Student: The target is an MD-2-related lipid-recognition domain-containing protein from a viral metagenome.

Target sequence: MLPLLLAFLALSVKAQNTVRDCSSGKSLFTFVSGSLLPSPVVPGENATLSLSAEIPAGTTVADGTAKYSLSFNGIPFSPTTEDLCSQVACPLVAGPYTNSSVSVFPTGVSGKLVTKIQWFDDASTLLLCTEVTTKV

Starting minibinder: GPEPPFFFFFFLGRNGRSKVEALRNLLEAAKEAPSPKEAEEVAYLLLAVAREIERRIDDGDDDRLRERIRRYENEARRILREAEEDDQ

This is the structural model for those sequences.
Amino acid sequence: MLPLLLAFLALSVKAQNTVRDCSSGKSLFTFVSGSLLPSPVVPGENATLSLSAEIPAGTTVADGTAKYSLSFNGIPFSPTTEDLCSQVACPLVAGPYTNSSVSVFPTGVSGKLVTKIQWFDDASTLLLCTEVTTKV
Amino acid sequence: GPEPPFFFFFFLGRNGRSKVEALRNLLEAAKEAPSPKEAEEVAYLLLAVAREIERRIDDGDDDRLRERIRRYENEARRILREAEEDDQ
Repeated sequence: MLPLLLAFLALSVKAQNTVRDCSSGKSLFTFVSGSLLPSPVVPGENATLSLSAEIPAGTTVADGTAKYSLSFNGIPFSPTTEDLCSQVACPLVAGPYTNSSVSVFPTGVSGKLVTKIQWFDDASTLLLCTEVTTKV
Repeated sequence: GPEPPFFFFFFLGRNGRSKVEALRNLLEAAKEAPSPKEAEEVAYLLLAVAREIERRIDDGDDDRLRERIRRYENEARRILREAEEDDQ
């Protein structure tokens, strides 16, 4: 009985996307939840990254940066940055916050992609750290 | 509202400079890879990303971006040929 259950569980384990808080409790916003759907992604087709966070009372963020740190099969790349408000609708204001974005994993390759997305305000305060992992 | 960015490519949104920066970072990683196998993996990823960026550019728009992308593709193909020759 138990050996059959273990074999059945192993057969049902599939590569799943994960979206997690990478701030170690150091971010101004509180990460609530995230998902990347479909899980697993379908190469060449849209996948939607969704996240929810809580922005603390008294907060207004009208400027900042979004930093992207990528690795593929454990090989890290130099990070890139964008203006935060080109990536999200500013101003970011107190209360429940949700965001949704579309991405595409390209066809013709397989491997593990890890993307760390960090939002900073104009004083370099870490607002949110979101780590997205997908394997295709 | 603004269109959401493509976070897997960093910069498939509205910023052509950021798309080129992503390809340059991939090429750099492929050239600095500690083994031919890792160089191949990153070079294949570069080609796949470049192809996806090209697929999403409108005809007649941003010919300079297309030219820059092709240069990175050619560099990645060179890396792949060199890795193949080393295996022989």

Tutor: Every structure and outcome here reflects a model's prediction, with nothing measured in a lab.

Student: Does E41K make the binder less effective at binding the target?

Tutor: Yes, it is predicted to be far less effective. Glu41, in the binder's second helix, hydrogen bonds to the target's Asn73, but with lysine the binder can no longer be placed reliably. Lysine reverses the charge and cannot accept a hydrogen bond through its side chain, so it may suit this spot poorly.

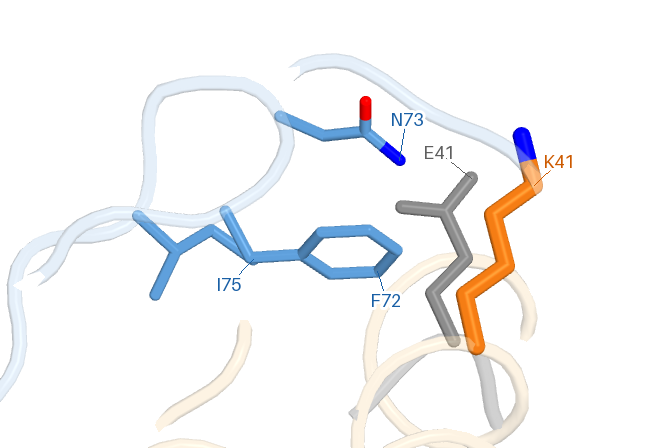
E41K near the target's Phe72, Asn73 and Ile75, with the old side chain gray, the new one orange and target residues blue. The close-ups each come from a single predicted structure, whose polar contacts are dashed; some don't hold up in repeat predictions, and the text doesn't count them.

Student: Should I expect R56E to leave binding intact, or change it?

Tutor: Expect it to stay intact. Arg56, also in the second helix, only grazes the target's Val104, and glutamate finds no lasting partner. So marginal a contact probably explains why this charge reversal is tolerated.

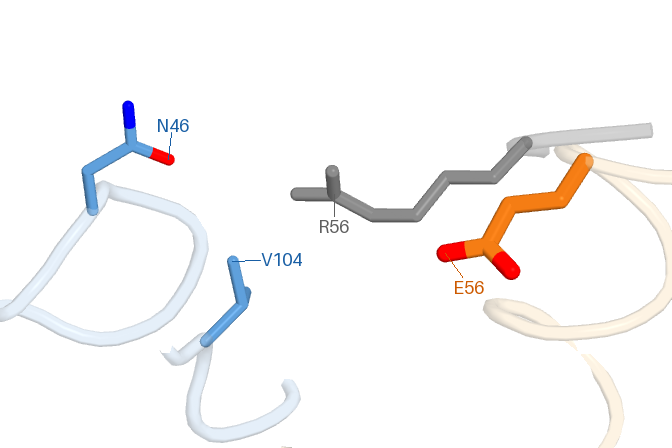
R56E with the target's Asn46 and Val104.

Student: Can you tell me whether F9Y improves affinity?

Tutor: No, predicted affinity is steady. Phe9, in the binder's N-terminal loop, rests against the target's Val104 and Pro106. Tyrosine keeps Val104, loses Pro106 and hydrogen bonds through its backbone to the target's Ser103, apparently an even trade.

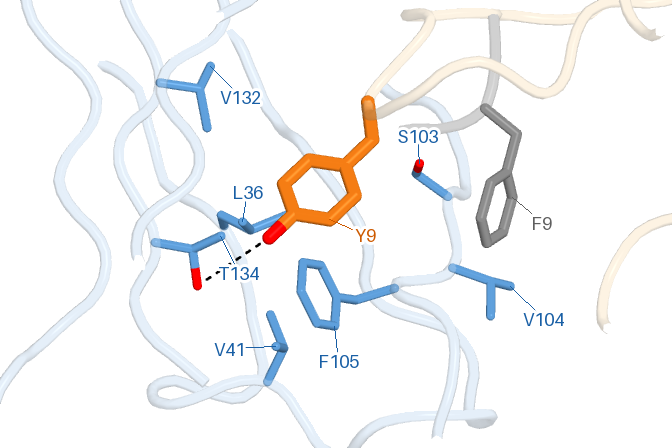
F9Y, with the old binder overlaid on the new pose, near the target's Ser103, Val104 and Phe105.

Student: Does F7K push affinity up or down?

Tutor: Neither, the prediction suggests. The binder's Phe7 lies against the target's Ser103, whereas Lys7 forms a backbone-to-backbone hydrogen bond with the target's Val102. The binder's Phe9 also reaches the target's Leu113. A backbone bond needs no ring, which may make the phenylalanine expendable.

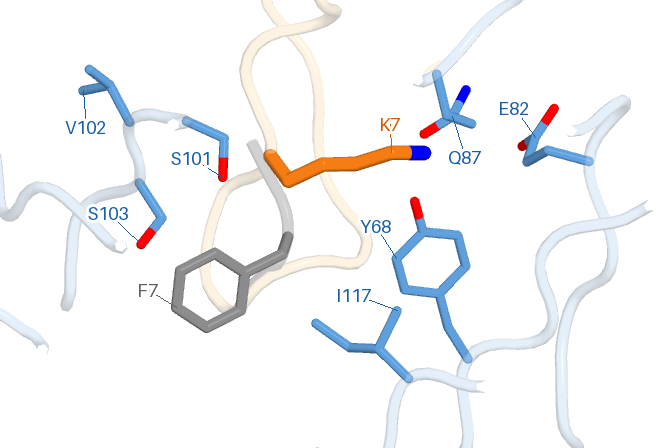
F7K with the target's Ser101, Val102 and Ser103.

Student: Is the F6L mutant an improvement over the best design so far?

Tutor: No, it is modelled as on par. In the same loop, Phe6 sits against the target's Val102, which the smaller leucine only brushes. That contact seems to contribute little.

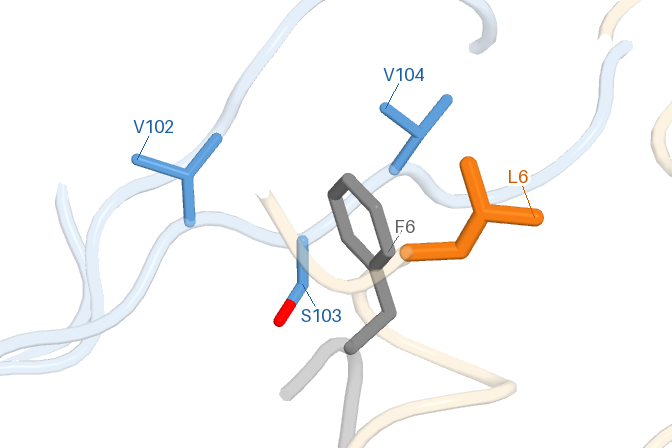
F6L with the target's Val102, Ser103 and Val104.

Student: For V42L, which way does binding move?

Tutor: There is no real change in predicted binding. Val42, in the second helix, touches the target's Ile75 and Phe77, while leucine touches Ile75 and Phe72. The binder's Ala29 also loses Phe77, and its Phe9 gains the target's Val41, Leu113 and Thr134. The hydrophobic contacts seem to be redistributed without net benefit.

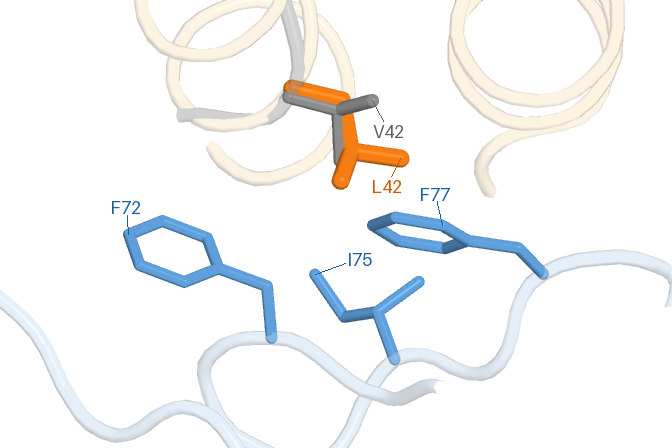
V42L with the target's Phe72, Ile75 and Phe77.

Student: Does P5T make the binder less effective?

Tutor: No, it is predicted to be equally effective. The binder's Pro5 leans on the target's Gln87, while threonine just skims the target's Val102. Neither that contact nor proline's rigidity appears necessary this near the start of the chain.

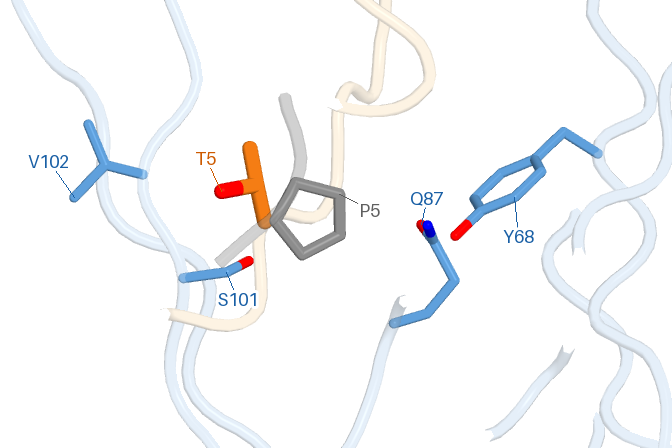
P5T with the target's Gln87, Ser101 and Val102.

Student: Should I expect E28Q to preserve binding, or alter it?

Tutor: It should preserve it, by the prediction. Glu28, in the first helix, hardly reaches the target's Ser78, and neutral glutamine makes no persistent contact. The bond from the binder's Glu41 to the target's Asn73 disappears too. That suggests E41K suffers from the lysine itself more than from losing this bond.

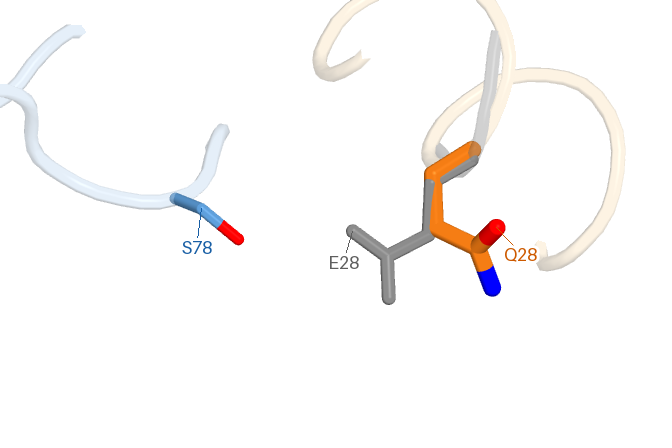
E28Q with the target's Ser78.

Student: Could you tell me whether L45F improves affinity?

Tutor: Yes, predicted affinity improves, and this mutant becomes the best design so far. Leu45, in the second helix, nestles against the target's Phe72 and Phe77. Phenylalanine keeps both and extends to the target's Leu113, so the larger ring plausibly fills this hydrophobic patch more completely. In the loop, the binder's Phe7 also gains the target's Asn46, and its Phe10 gains Leu36 and Ser103.

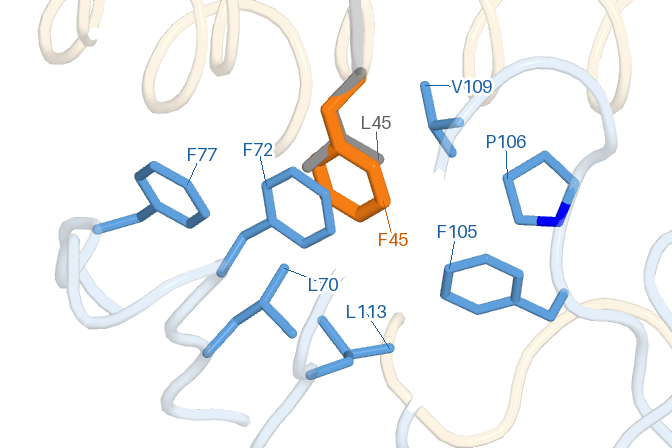
L45F with the target's Phe72, Phe77 and Leu113.

Student: With Phe45 carried forward, does F11L push affinity up or down?

Tutor: In neither direction, as modelled. The binder's Phe11 contacts the target's Leu70 and Leu113, while leucine holds on to nothing, and the binder settles differently. Its Phe7 and Phe10 lose the contacts they just gained, but Phe9 picks up the target's Ser103 and Leu113, and Phe10 finds Pro106. The neighboring rings may be compensating.

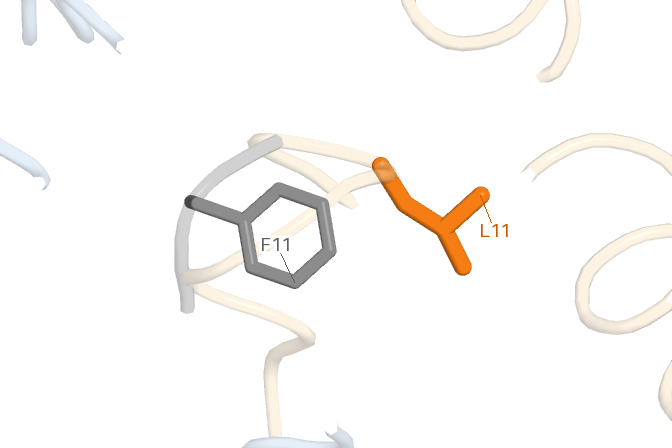
F11L, with the old binder overlaid on the new pose and no target residue close enough to draw.

Student: Is L12F an improvement over the best design so far?

Tutor: No, the two are predicted to be level. Leu12, in the loop, is only just in reach of the target's Tyr68, while phenylalanine settles against the target's Leu70. The binder's Phe7 lets go of the target's Asn46 and Val102, however, perhaps offsetting the new contact.

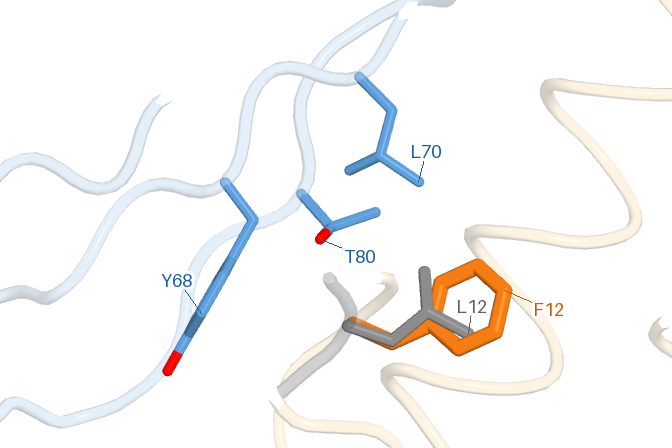
L12F with the target's Tyr68, Leu70 and Thr80.

Student: Which direction does binding take with F8N?

Tutor: Computed binding stays about where it is. The binder's Phe8 lightly touches the target's Val102, Ser103 and Val104. Asparagine instead pairs its backbone with that of Val102, and the binder's Phe7 loses the target's Asn46. As at position 7, a backbone bond seems able to stand in for a ring along this target strand.

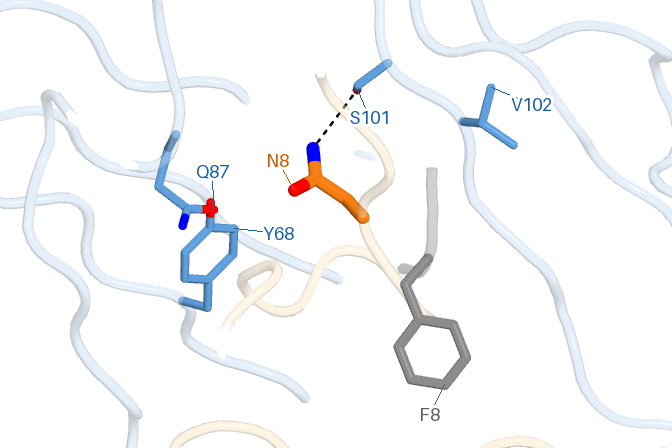
F8N with the target's Gln87, Ser101 and Val102.

Student: Does S18G weaken the binder?

Tutor: No, it is expected to bind about as well. Ser18, in the first helix, hydrogen bonds to the target's Glu82, and glycine, lacking the hydroxyl, keeps only a faint contact. The binder's Asn15 loses its backbone bond to Glu82 too, and Phe7 and Phe10 each shed a contact. A new bond from the binder's Arg55 to the backbone of the target's Gly44 may compensate, or the Glu82 bonds may matter little.

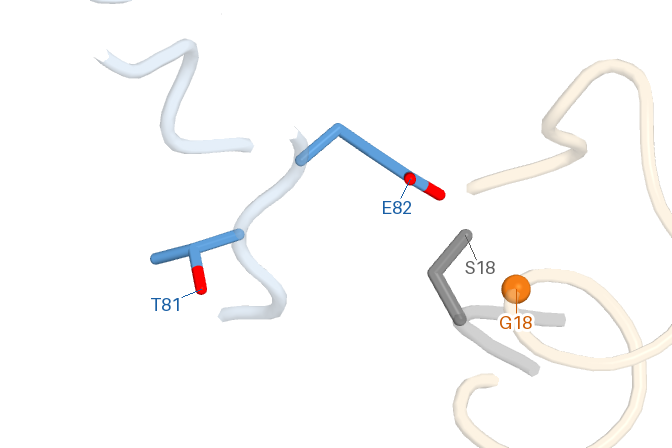
S18G with the target's Thr81 and Glu82.

Student: Should I expect F6I to leave binding intact, or change it?

Tutor: The prediction leaves it intact. By now the binder's Phe6 only grazes the target's Val102, and isoleucine makes similarly light contact with Gln87, Val88, Asn99 and Ser101. The binder's Phe7 again loses the target's Asn46. As with leucine, position 6 seems too loosely engaged for its shape to matter.

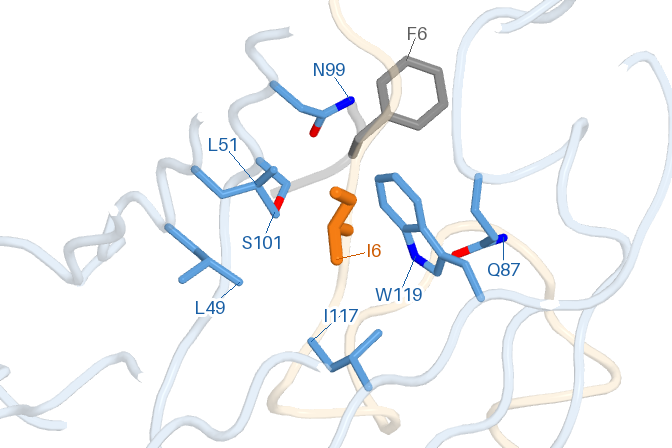
F6I, with the old binder overlaid on the new pose, near the target's Gln87, Asn99 and Ser101.

Student: Can you say whether G13N improves affinity?

Tutor: No, modelled affinity holds steady. The binder's Gly13 lies loosely by the target's Tyr68, Glu82 and Gln87. Asparagine's amide adds a hydrogen bond to the target's Thr80, and the residue rests against Glu82. The binder's Phe10 gains the target's Val104, but Phe7 loses Asn46 and Asn15 loses its backbone bond to Glu82, so the changes may cancel.

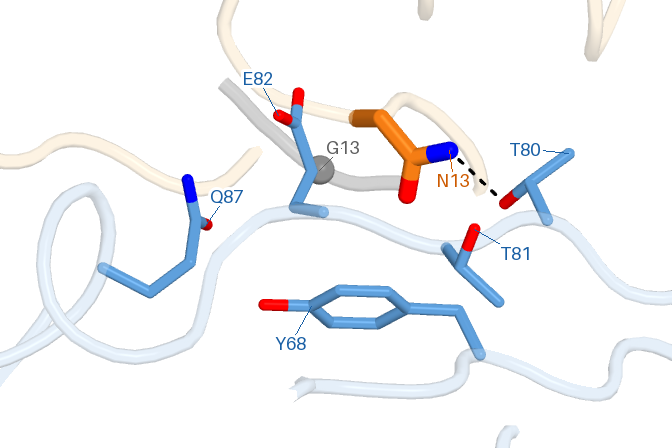
G13N with the target's Tyr68, Thr80, Glu82 and Gln87.

Student: What is your view on whether L26M pushes affinity up or down?

Tutor: Up, in the prediction, so it is kept. Leu26, in the first helix, lies against the target's Phe77, and so does methionine. Elsewhere contacts are only lost: the binder's Phe7 leaves the target's Asn46 and Val102, and its Glu52 leaves Val104. The contacts therefore don't explain the gain, though flexible methionine might fit the aromatic ring more comfortably.

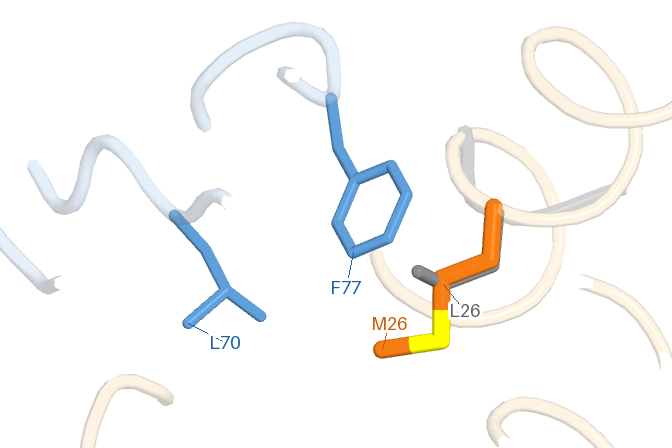
L26M with the target's Leu70 and Phe77.

Student: Which design is best overall?

Tutor: The one carrying L45F and L26M. It has a confidently modelled interface and is predicted to bind far better than the starting design.

Final sequence: GPEPPFFFFFFLGRNGRSKVEALRNMLEAAKEAPSPKEAEEVAYFLLAVAREIERRIDDGDDDRLRERIRRYENEARRILREAEEDDQ

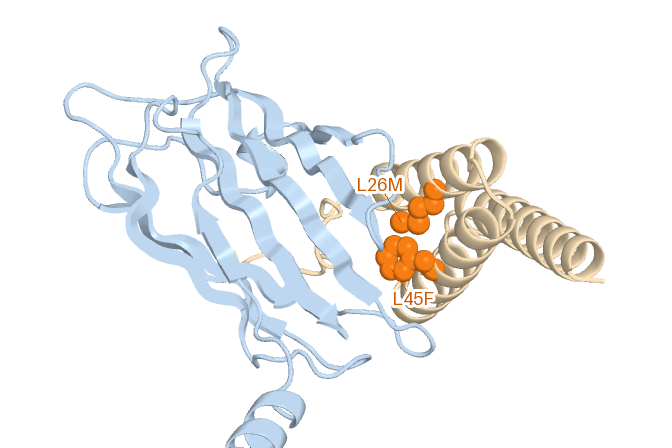
The final complex, with the target pale blue, the binder pale orange and the side chains changed by L45F and L26M as orange spheres.

Student: So what does this target want from a binder?

Tutor: The predictions favor close hydrophobic packing around the target's Phe77. That means an aromatic ring at binder position 45, spanning the target's Phe72, Phe77 and Leu113, and methionine over leucine at 26. The binder's Ala29 and Val42 also meet Phe77, with leucine tolerated at 42, and its Ala48 sits against the target's Pro106 and Val109.

The binder's Phe8 to Phe11 cover the target's strands, including Ser103, Leu70 and Leu113, but single replacements at 8, 9 and 11 make little predicted difference. Polar residues complete the interface: the binder's Arg14, Asn15 and Ser18 bond to the target's Glu82, and its Asn25 to the backbone of Ser78 and Pro79. Of these, only Ser18 is varied, and it appears dispensable.

The predictions argue against lysine at binder position 41, beside the target's Asn73. They also give no reason to chase extra contacts in the N-terminal loop, where a gain in one place tends to come with a loss in another.